# Mutations in a minibinder against a Streptomyces Mrr domain protein

The surface covered by the binder consists of several β-strands, their adjoining loops and a neighboring helical stretch, and it mixes nonpolar side chains with charged and polar ones. It belongs to a type IV restriction endonuclease Mrr domain-containing protein from Streptomyces, of which the sequence shown may be a single domain. The binder has 64 residues and three helices.

Target sequence: MYASVDDVITALGRGGFDCKVTLRNENKFGSDATCEVQHRQTTVYNKISVLSTSRFSRDEVGDSIATGRRAYGQTFVAAGNWFIWVSPSVYAHDMAAALPGSVVLEPLPLKEK

Starting binder: MSELEKKLKEYYEVYKREGVSTPAIIYLLFDEASYILARKGYSTLPKEVQEKIEKLVEKWEKEE

The two are predicted to dock like this:
Amino acid sequence: MYASVDDVITALGRGGFDCKVTLRNENKFGSDATCEVQHRQTTVYNKISVLSTSRFSRDEVGDSIATGRRAYGQTFVAAGNWFIWVSPSVYAHDMAAALPGSVVLEPLPLKEK
Amino acid sequence: MSELEKKLKEYYEVYKREGVSTPAIIYLLFDEASYILARKGYSTLPKEVQEKIEKLVEKWEKEE
Repeated sequence: MYASVDDVITALGRGGFDCKVTLRNENKFGSDATCEVQHRQTTVYNKISVLSTSRFSRDEVGDSIATGRRAYGQTFVAAGNWFIWVSPSVYAHDMAAALPGSVVLEPLPLKEK
Repeated sequence: MSELEKKLKEYYEVYKREGVSTPAIIYLLFDEASYILARKGYSTLPKEVQEKIEKLVEKWEKEE
């Protein structure tokens, strides 16, 4: 569990990924940031979201957010109260390797019944 | 209707169709707007824009 996007960025750095922040937000849901890693001669984008568990039900809101992101064929690295959209998605497993306890979430179909 | 608002409406409709809860839709639209504005040089999503998005979602929910 992480308290902020800075904790996620620090963890990536410990795993060898220097993720340079290009966008940062705080709002009533928590914090988020976009940062860029130079990996295998490409730029890997990490859109990091850390939810505030003191203000919102993690399971209800977090699951719904993840569903919404997956509706666009997005691949995530997730654990606890945080998740990262990784683009290009082929590098999601590389990012997850730097993040203890994380899993890679594959895209869901756009229409669920 | 501004170009940003139009793009956000398109995202809203997808999220609504997928069954995303209203609080989560607002969060996701903050995210989309933040990304769009970043291409125009913003490093953060202005609070004023966040408030506008919340009002748009309220409006759109009533239209259903």

All structures and mutational effects described here come from computational prediction, and none is measured. Each variant is made from, and compared with, the best design so far, called the template.

## 1. Position 15

The mutation is tyrosine 15 to phenylalanine, in the first helix, where the tyrosine rests against target Gly68 and Tyr72. The variant is predicted to bind more weakly. It yields no reliable model of the complex. Only a hydroxyl group is removed, and since that group has no identified hydrogen bond to the target, the contacts do not explain the result.

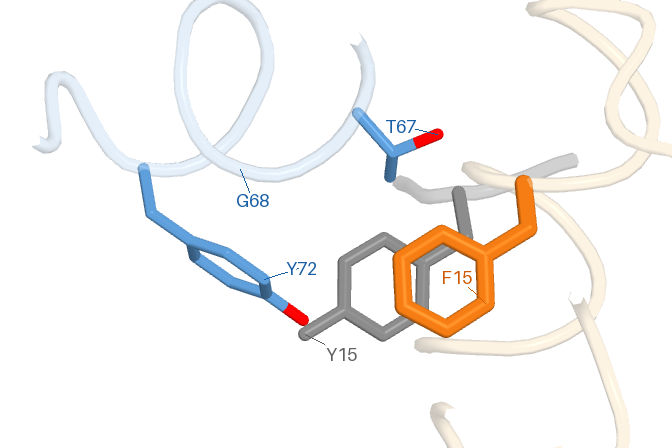
Tyrosine 15 to phenylalanine near target Thr67, Gly68 and Tyr72, with the old side chain in gray, the new one in orange and target residues in blue. In every panel, a dashed line is a polar contact in that particular model; the text counts only contacts that most of the models share.

## 2. Position 14

Valine 14, which also lies against target Tyr72, is changed to isoleucine. Predicted affinity falls. The binder cannot be placed with confidence, so the idea that the extra methyl group crowds Tyr72 remains a conjecture.

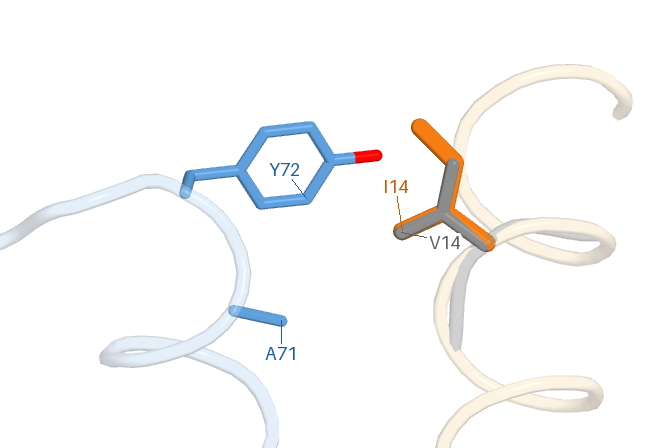
Valine 14 to isoleucine near target Ala71 and Tyr72, with the variant overlaid on the earlier design's pose.

## 3. Position 47

The mutation is lysine 47 to arginine, in the binder's third helix, where the lysine has no consistent partner on the target. The calculation disfavors the variant. Its position on the target is uncertain, and with the charge preserved and no known contact at stake, the cause is unclear.

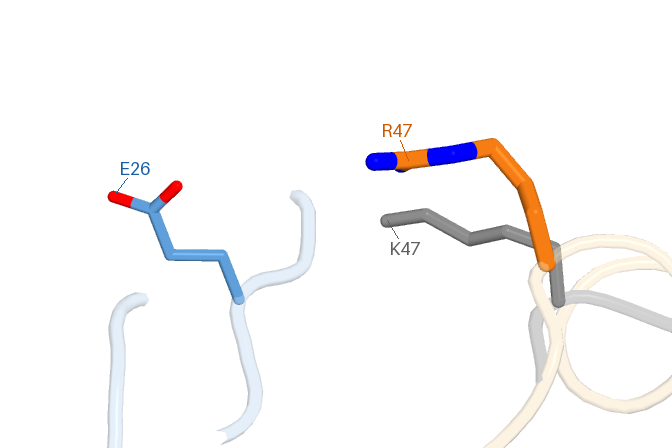
Binder lysine 47 to arginine, shown with target Glu26.

## 4. Position 24

Alanine 24, in the second helix, touches target Ser64 and is changed to methionine. The variant is predicted to bind far more tightly and becomes the template.

Met24 keeps the contact with Ser64 and reaches target Leu51, Phe56, Glu60 and Val61. Its long, flexible side chain probably fills a largely nonpolar hollow that alanine leaves empty. Elsewhere, binder Tyr35 meets target Trp85, while binder Phe30 loses contact with target Asn27.

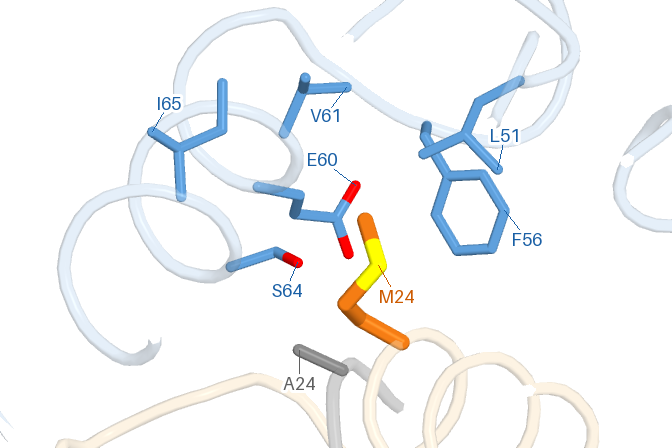
Alanine 24 to methionine among target Leu51, Phe56, Glu60, Val61, Ser64 and Ile65.

## 5. Positions 14, 18 and 31

This variant combines valine 14 to leucine, glutamate 18 to aspartate and aspartate 31 to tyrosine. Val14 touches target Tyr72, and Glu18 lies against target Thr67 while forming salt bridges with Arg70 and Lys111. Asp31 pairs with target Lys47 but sits near the like charge of target Asp32. The predicted effect is negative.

Leu14 still touches Tyr72, and Tyr31 lies against Asp32 and Lys47, hydrogen bonding to the lysine's backbone. The shorter Asp18 hydrogen bonds to Thr67 but makes no salt bridge. Lost charge pairing may be responsible, although no mutation is isolated.

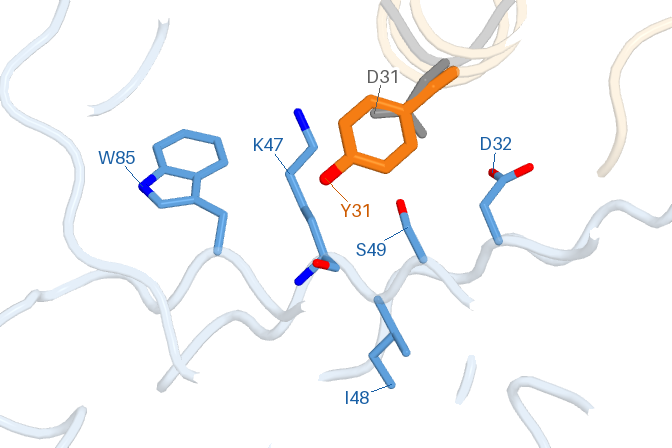
Aspartate 31 to tyrosine near target Asp32, Lys47, Ile48, Ser49 and Trp85.

## 6. Positions 20, 24 and 34

The mutations are valine 20 to serine, methionine 24 to histidine and serine 34 to alanine. Val20 touches target Asp63, Met24 occupies the hollow, and Ser34 hydrogen bonds to target Asn25. Predicted affinity falls sharply.

No dependable arrangement of the complex emerges. A rigid, polar histidine plausibly suits the hollow poorly, but the smaller residue at 20 and the missing hydroxyl at 34 could also contribute.

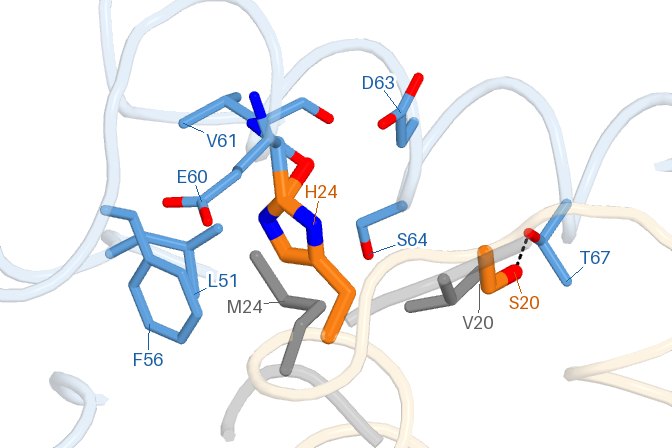
Methionine 24 to histidine and valine 20 to serine near target Leu51, Phe56, Glu60, Val61, Asp63, Ser64 and Thr67.

## 7. Positions 21, 35 and 43

Here the mutations are serine 21 to lysine, tyrosine 35 to aspartate and serine 43 to threonine. Ser21 hydrogen bonds to target Glu60, Tyr35 contacts target Lys47 and Trp85, and Ser43 makes a backbone-to-backbone hydrogen bond with target Arg24. Predicted affinity is essentially unchanged, and the template stays.

Lys21 only grazes Glu60, Asp35 trades the Trp85 contact for a salt bridge with Lys47, and Thr43 keeps the backbone bond. Gains and losses may cancel.

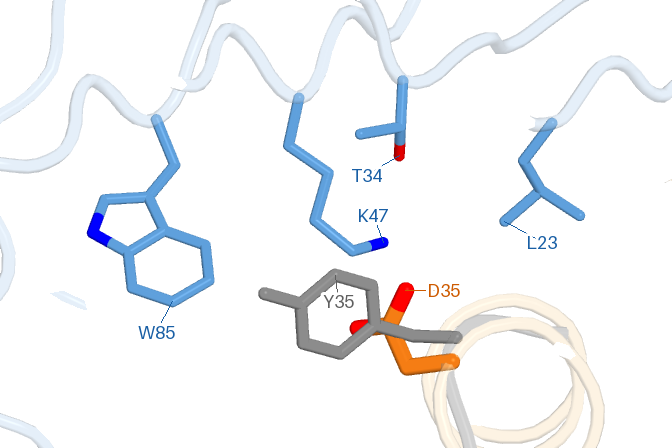
Tyrosine 35 to aspartate near target Leu23, Thr34, Lys47 and Trp85.

## 8. Positions 38, 43 and 45

This variant carries alanine 38 to lysine, serine 43 to lysine and leucine 45 to alanine. Ala38 rests on target Leu23, while the backbones of loop residues Ser43 and Leu45 hydrogen bond to target Arg24 and Asn25, respectively. The calculation strongly disfavors the combination.

Lys38 merely brushes target Thr22 and Leu23, positions 43 and 45 no longer hold the target, and binder Ser34 loses its bond to Asn25. The loop seems to disengage from the strand, perhaps because lysine is too large at 38 or alanine too small at 45.

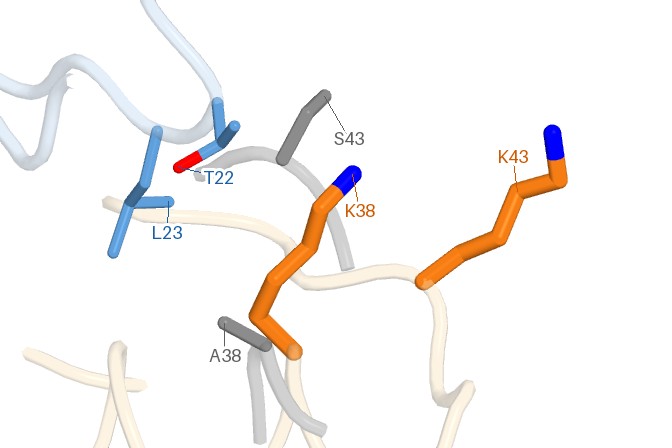
Alanine 38 to lysine and serine 43 to lysine beside target Thr22 and Leu23.

## 9. Positions 35, 43 and 50

The mutations are tyrosine 35 to glutamate, serine 43 to threonine and glutamine 50 to glutamate. Tyr35 lies against target Lys47 and Trp85, Ser43 pairs with the backbone of target Arg24, and Gln50 makes marginal contact with target Asn27. The predicted effect is positive, and all three mutations enter the template.

Glu35 stays against Lys47 and hydrogen bonds to target Thr34, while positions 43 and 50 keep their earlier contacts. Binder Tyr27 gains a hydrogen bond to target Asp32, binder Lys47 gains one to the backbone of target Glu26, and Phe30 returns to Asn27. Glutamate may reach a partner that the aspartate of variant 7 cannot, but the gain cannot be assigned to one mutation.

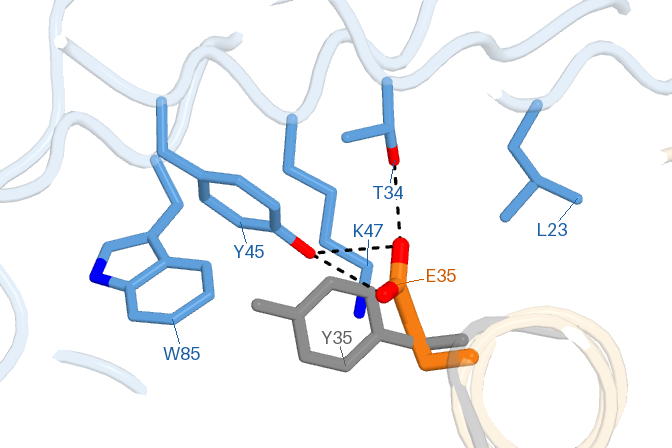
Tyrosine 35 to glutamate near target Leu23, Thr34, Tyr45, Lys47 and Trp85.

## 10. Positions 27, 30 and 34

This variant combines tyrosine 27 to tryptophan, phenylalanine 30 to leucine and serine 34 to tyrosine. Tyr27 lies against target Phe29 and Leu51 and hydrogen bonds to Asp32 and Ser49. Phe30 covers target Asn27 and Phe29, and Ser34 bonds to target Asn25. The variant is predicted to bind much more weakly.

Trp27 occupies the same site without the hydrogen bonds, and Leu30 hardly reaches its neighbors. Tyr34 bonds to the backbone of target Arg24, which binder Thr43 and Thr44 release. The bulky tyrosine may displace the loop, though any of the mutations could be costly.

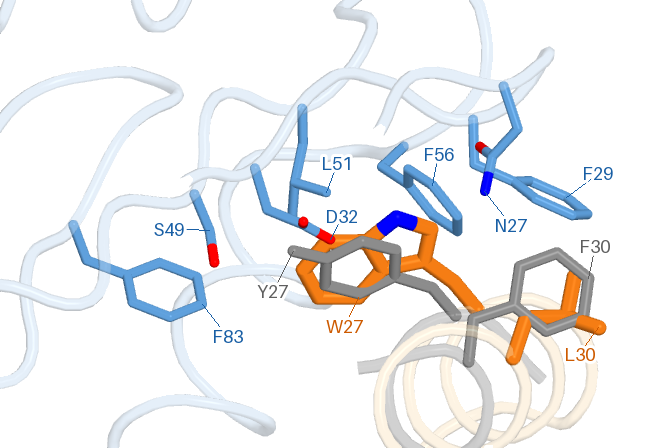
Tyrosine 27 to tryptophan and phenylalanine 30 to leucine near target Asn27, Phe29, Asp32, Ser49, Leu51, Phe56 and Phe83.

## 11. Position 23

Proline 23, early in the second helix, lightly touches target Phe29 and Phe56 and is changed to alanine. The predicted effect is neutral, and proline is retained. Alanine makes the same faint contacts, suggesting that the ring adds little.

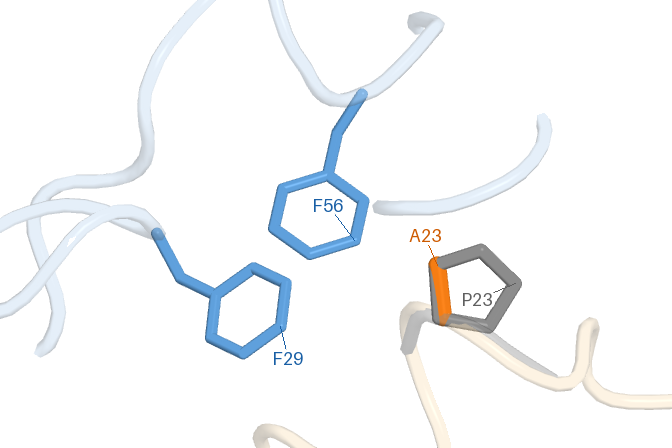
Proline 23 to alanine beside target Phe29 and Phe56.

## 12. Position 27

The mutation is tyrosine 27 to glutamine, replacing the residue that lies among target Phe29 and Leu51 and bonds to Asp32 and Ser49. Predicted affinity falls.

Gln27 contacts Phe29, Leu51 and Phe56 but, like the earlier tryptophan, makes neither hydrogen bond. The site appears to prefer tyrosine's combination of a ring for nonpolar contact and a hydroxyl at its far end.

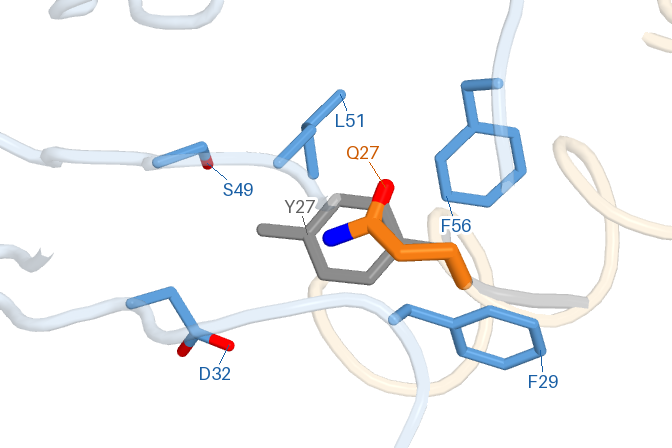
Tyrosine 27 to glutamine near target Phe29, Asp32, Ser49, Leu51 and Phe56.

## 13. Position 43

Threonine 43, whose backbone pairs with that of target Arg24, is changed to lysine. The calculation shows no clear preference, so threonine stays. The bond persists, as is reasonable for an interaction that uses no side-chain atoms. This suggests that the loss in variant 8 owes more to position 38 or 45.

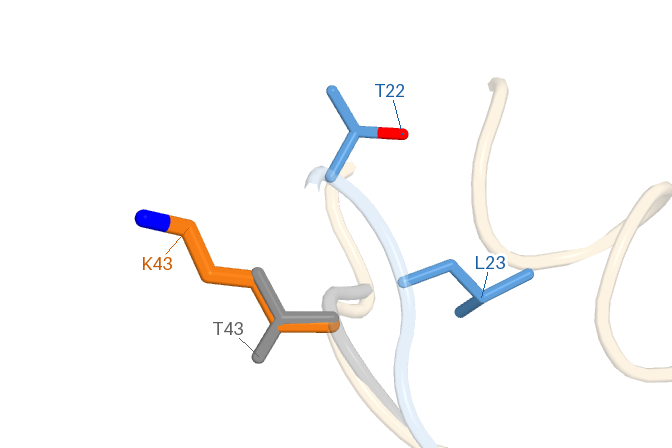
Threonine 43 to lysine beside target Thr22 and Leu23.

## 14. Position 31

The mutation is aspartate 31 to alanine. The aspartate forms a salt bridge with target Lys47 while lying close to target Asp32. The variant is favored by the calculation and becomes the template.

Ala31 has only slight contact with either residue. Binder Tyr27 shifts its contact and hydrogen bond from Asp32 to target Ser31, bonding to its backbone, and binder Pro23 settles against target Phe56. Relief of charge repulsion probably outweighs the lost salt bridge. The tyrosine in variant 5 also removes the charge, but it is much bulkier and comes with other mutations.

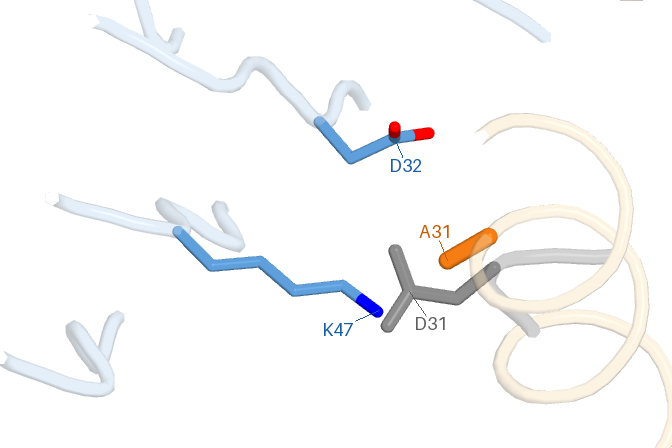
Aspartate 31 to alanine beside target Asp32 and Lys47.

## 15. Position 45

Leucine 45, whose backbone hydrogen bonds to target Asn25, is changed to valine. The predicted effect is strongly negative.

Val45 keeps that bond and adds contact with Asn25, yet binder Phe30 leaves target Asn27 and Phe29 for Asn25, and Tyr27 loses its close fit against target Ser31. Phe30 also leaves Phe29 in variant 8, which has alanine here. Leucine may therefore support the binder's shape in a way that smaller side chains do not.

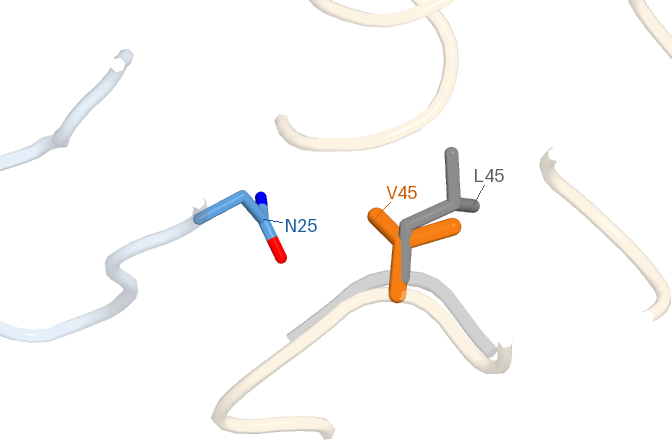
Leucine 45 to valine beside target Asn25.

## 16. Position 23

Proline 23 to alanine is tested on the current template, in which the proline rests against target Phe56. Predicted affinity remains about level, and the template keeps proline. Alanine preserves the contact, so either small side chain seems adequate.

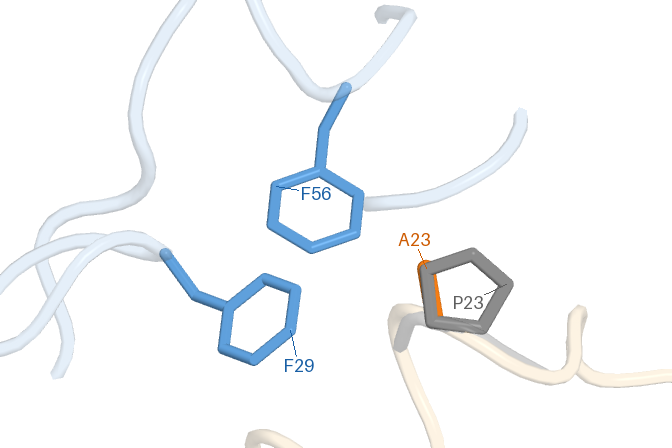
Proline 23 to alanine near target Phe29 and Phe56.

## 17. Position 30

The mutation is phenylalanine 30 to histidine, replacing the ring that covers target Asn27 and Phe29. The variant is predicted to bind more weakly.

His30 retains Phe29 but loses Asn27, and the salt bridge between binder Glu54 and target Lys28 disappears. The smaller, more polar ring probably covers this loop less well.

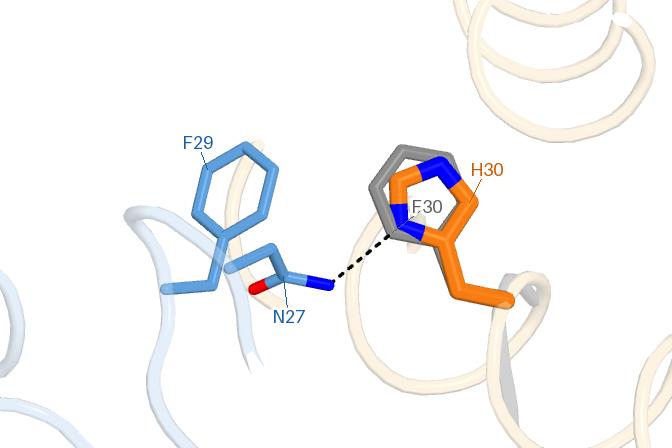
Phenylalanine 30 to histidine beside target Asn27 and Phe29.

## The resulting design and the preferences of the target

The best design is variant 14, which carries alanine 24 to methionine, aspartate 31 to alanine, tyrosine 35 to glutamate, serine 43 to threonine and glutamine 50 to glutamate. It is predicted to bind far more tightly than the starting binder, and its interface is modelled with confidence.

Final binder: MSELEKKLKEYYEVYKREGVSTPMIIYLLFAEASEILARKGYTTLPKEVEEKIEKLVEKWEKEE

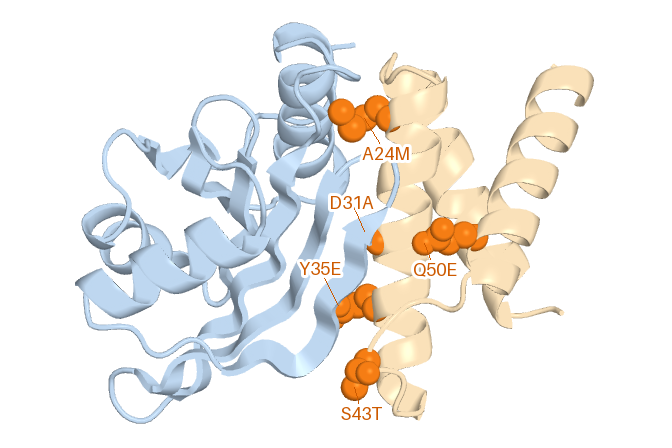
The whole final complex, with the target in pale blue, the binder in pale orange and the side chains that differ from the start as orange spheres.

The predictions favor an interface centered on the binder's second helix. Position 24 is best served by a long nonpolar side chain, here methionine, reaching target Leu51, Phe56 and Val61. Tyrosine is preferred at 27, where it combines contact with target Phe29 with hydrogen bonds to Ser49 and the Ser31 backbone, and phenylalanine is preferred at 30. A small neutral residue suits position 31, beside target Asp32.

Around this center, the favored design keeps small residues at binder positions 34 and 38 and leucine at 45, allowing the loop to hydrogen bond to target Arg24 and Asn25. It also keeps Val14 and Tyr15 against the target helix, and Lys47 in its own third helix. Binder Glu18, Glu32 and Glu54 pair with target Arg70, Lys47 and Lys28, respectively, and binder Glu35 bonds to target Thr34, although these contributions are not isolated. Positions 23 and 43 tolerate the substitutions tested singly.

The calculations argue against an acid at 31, a smaller side chain at 45, and polar replacements for the rings at 27 and 30. Less certainly, because these occur only in combinations, they also disfavor histidine at 24, a shorter acid at 18 and bulk at 34 or 38.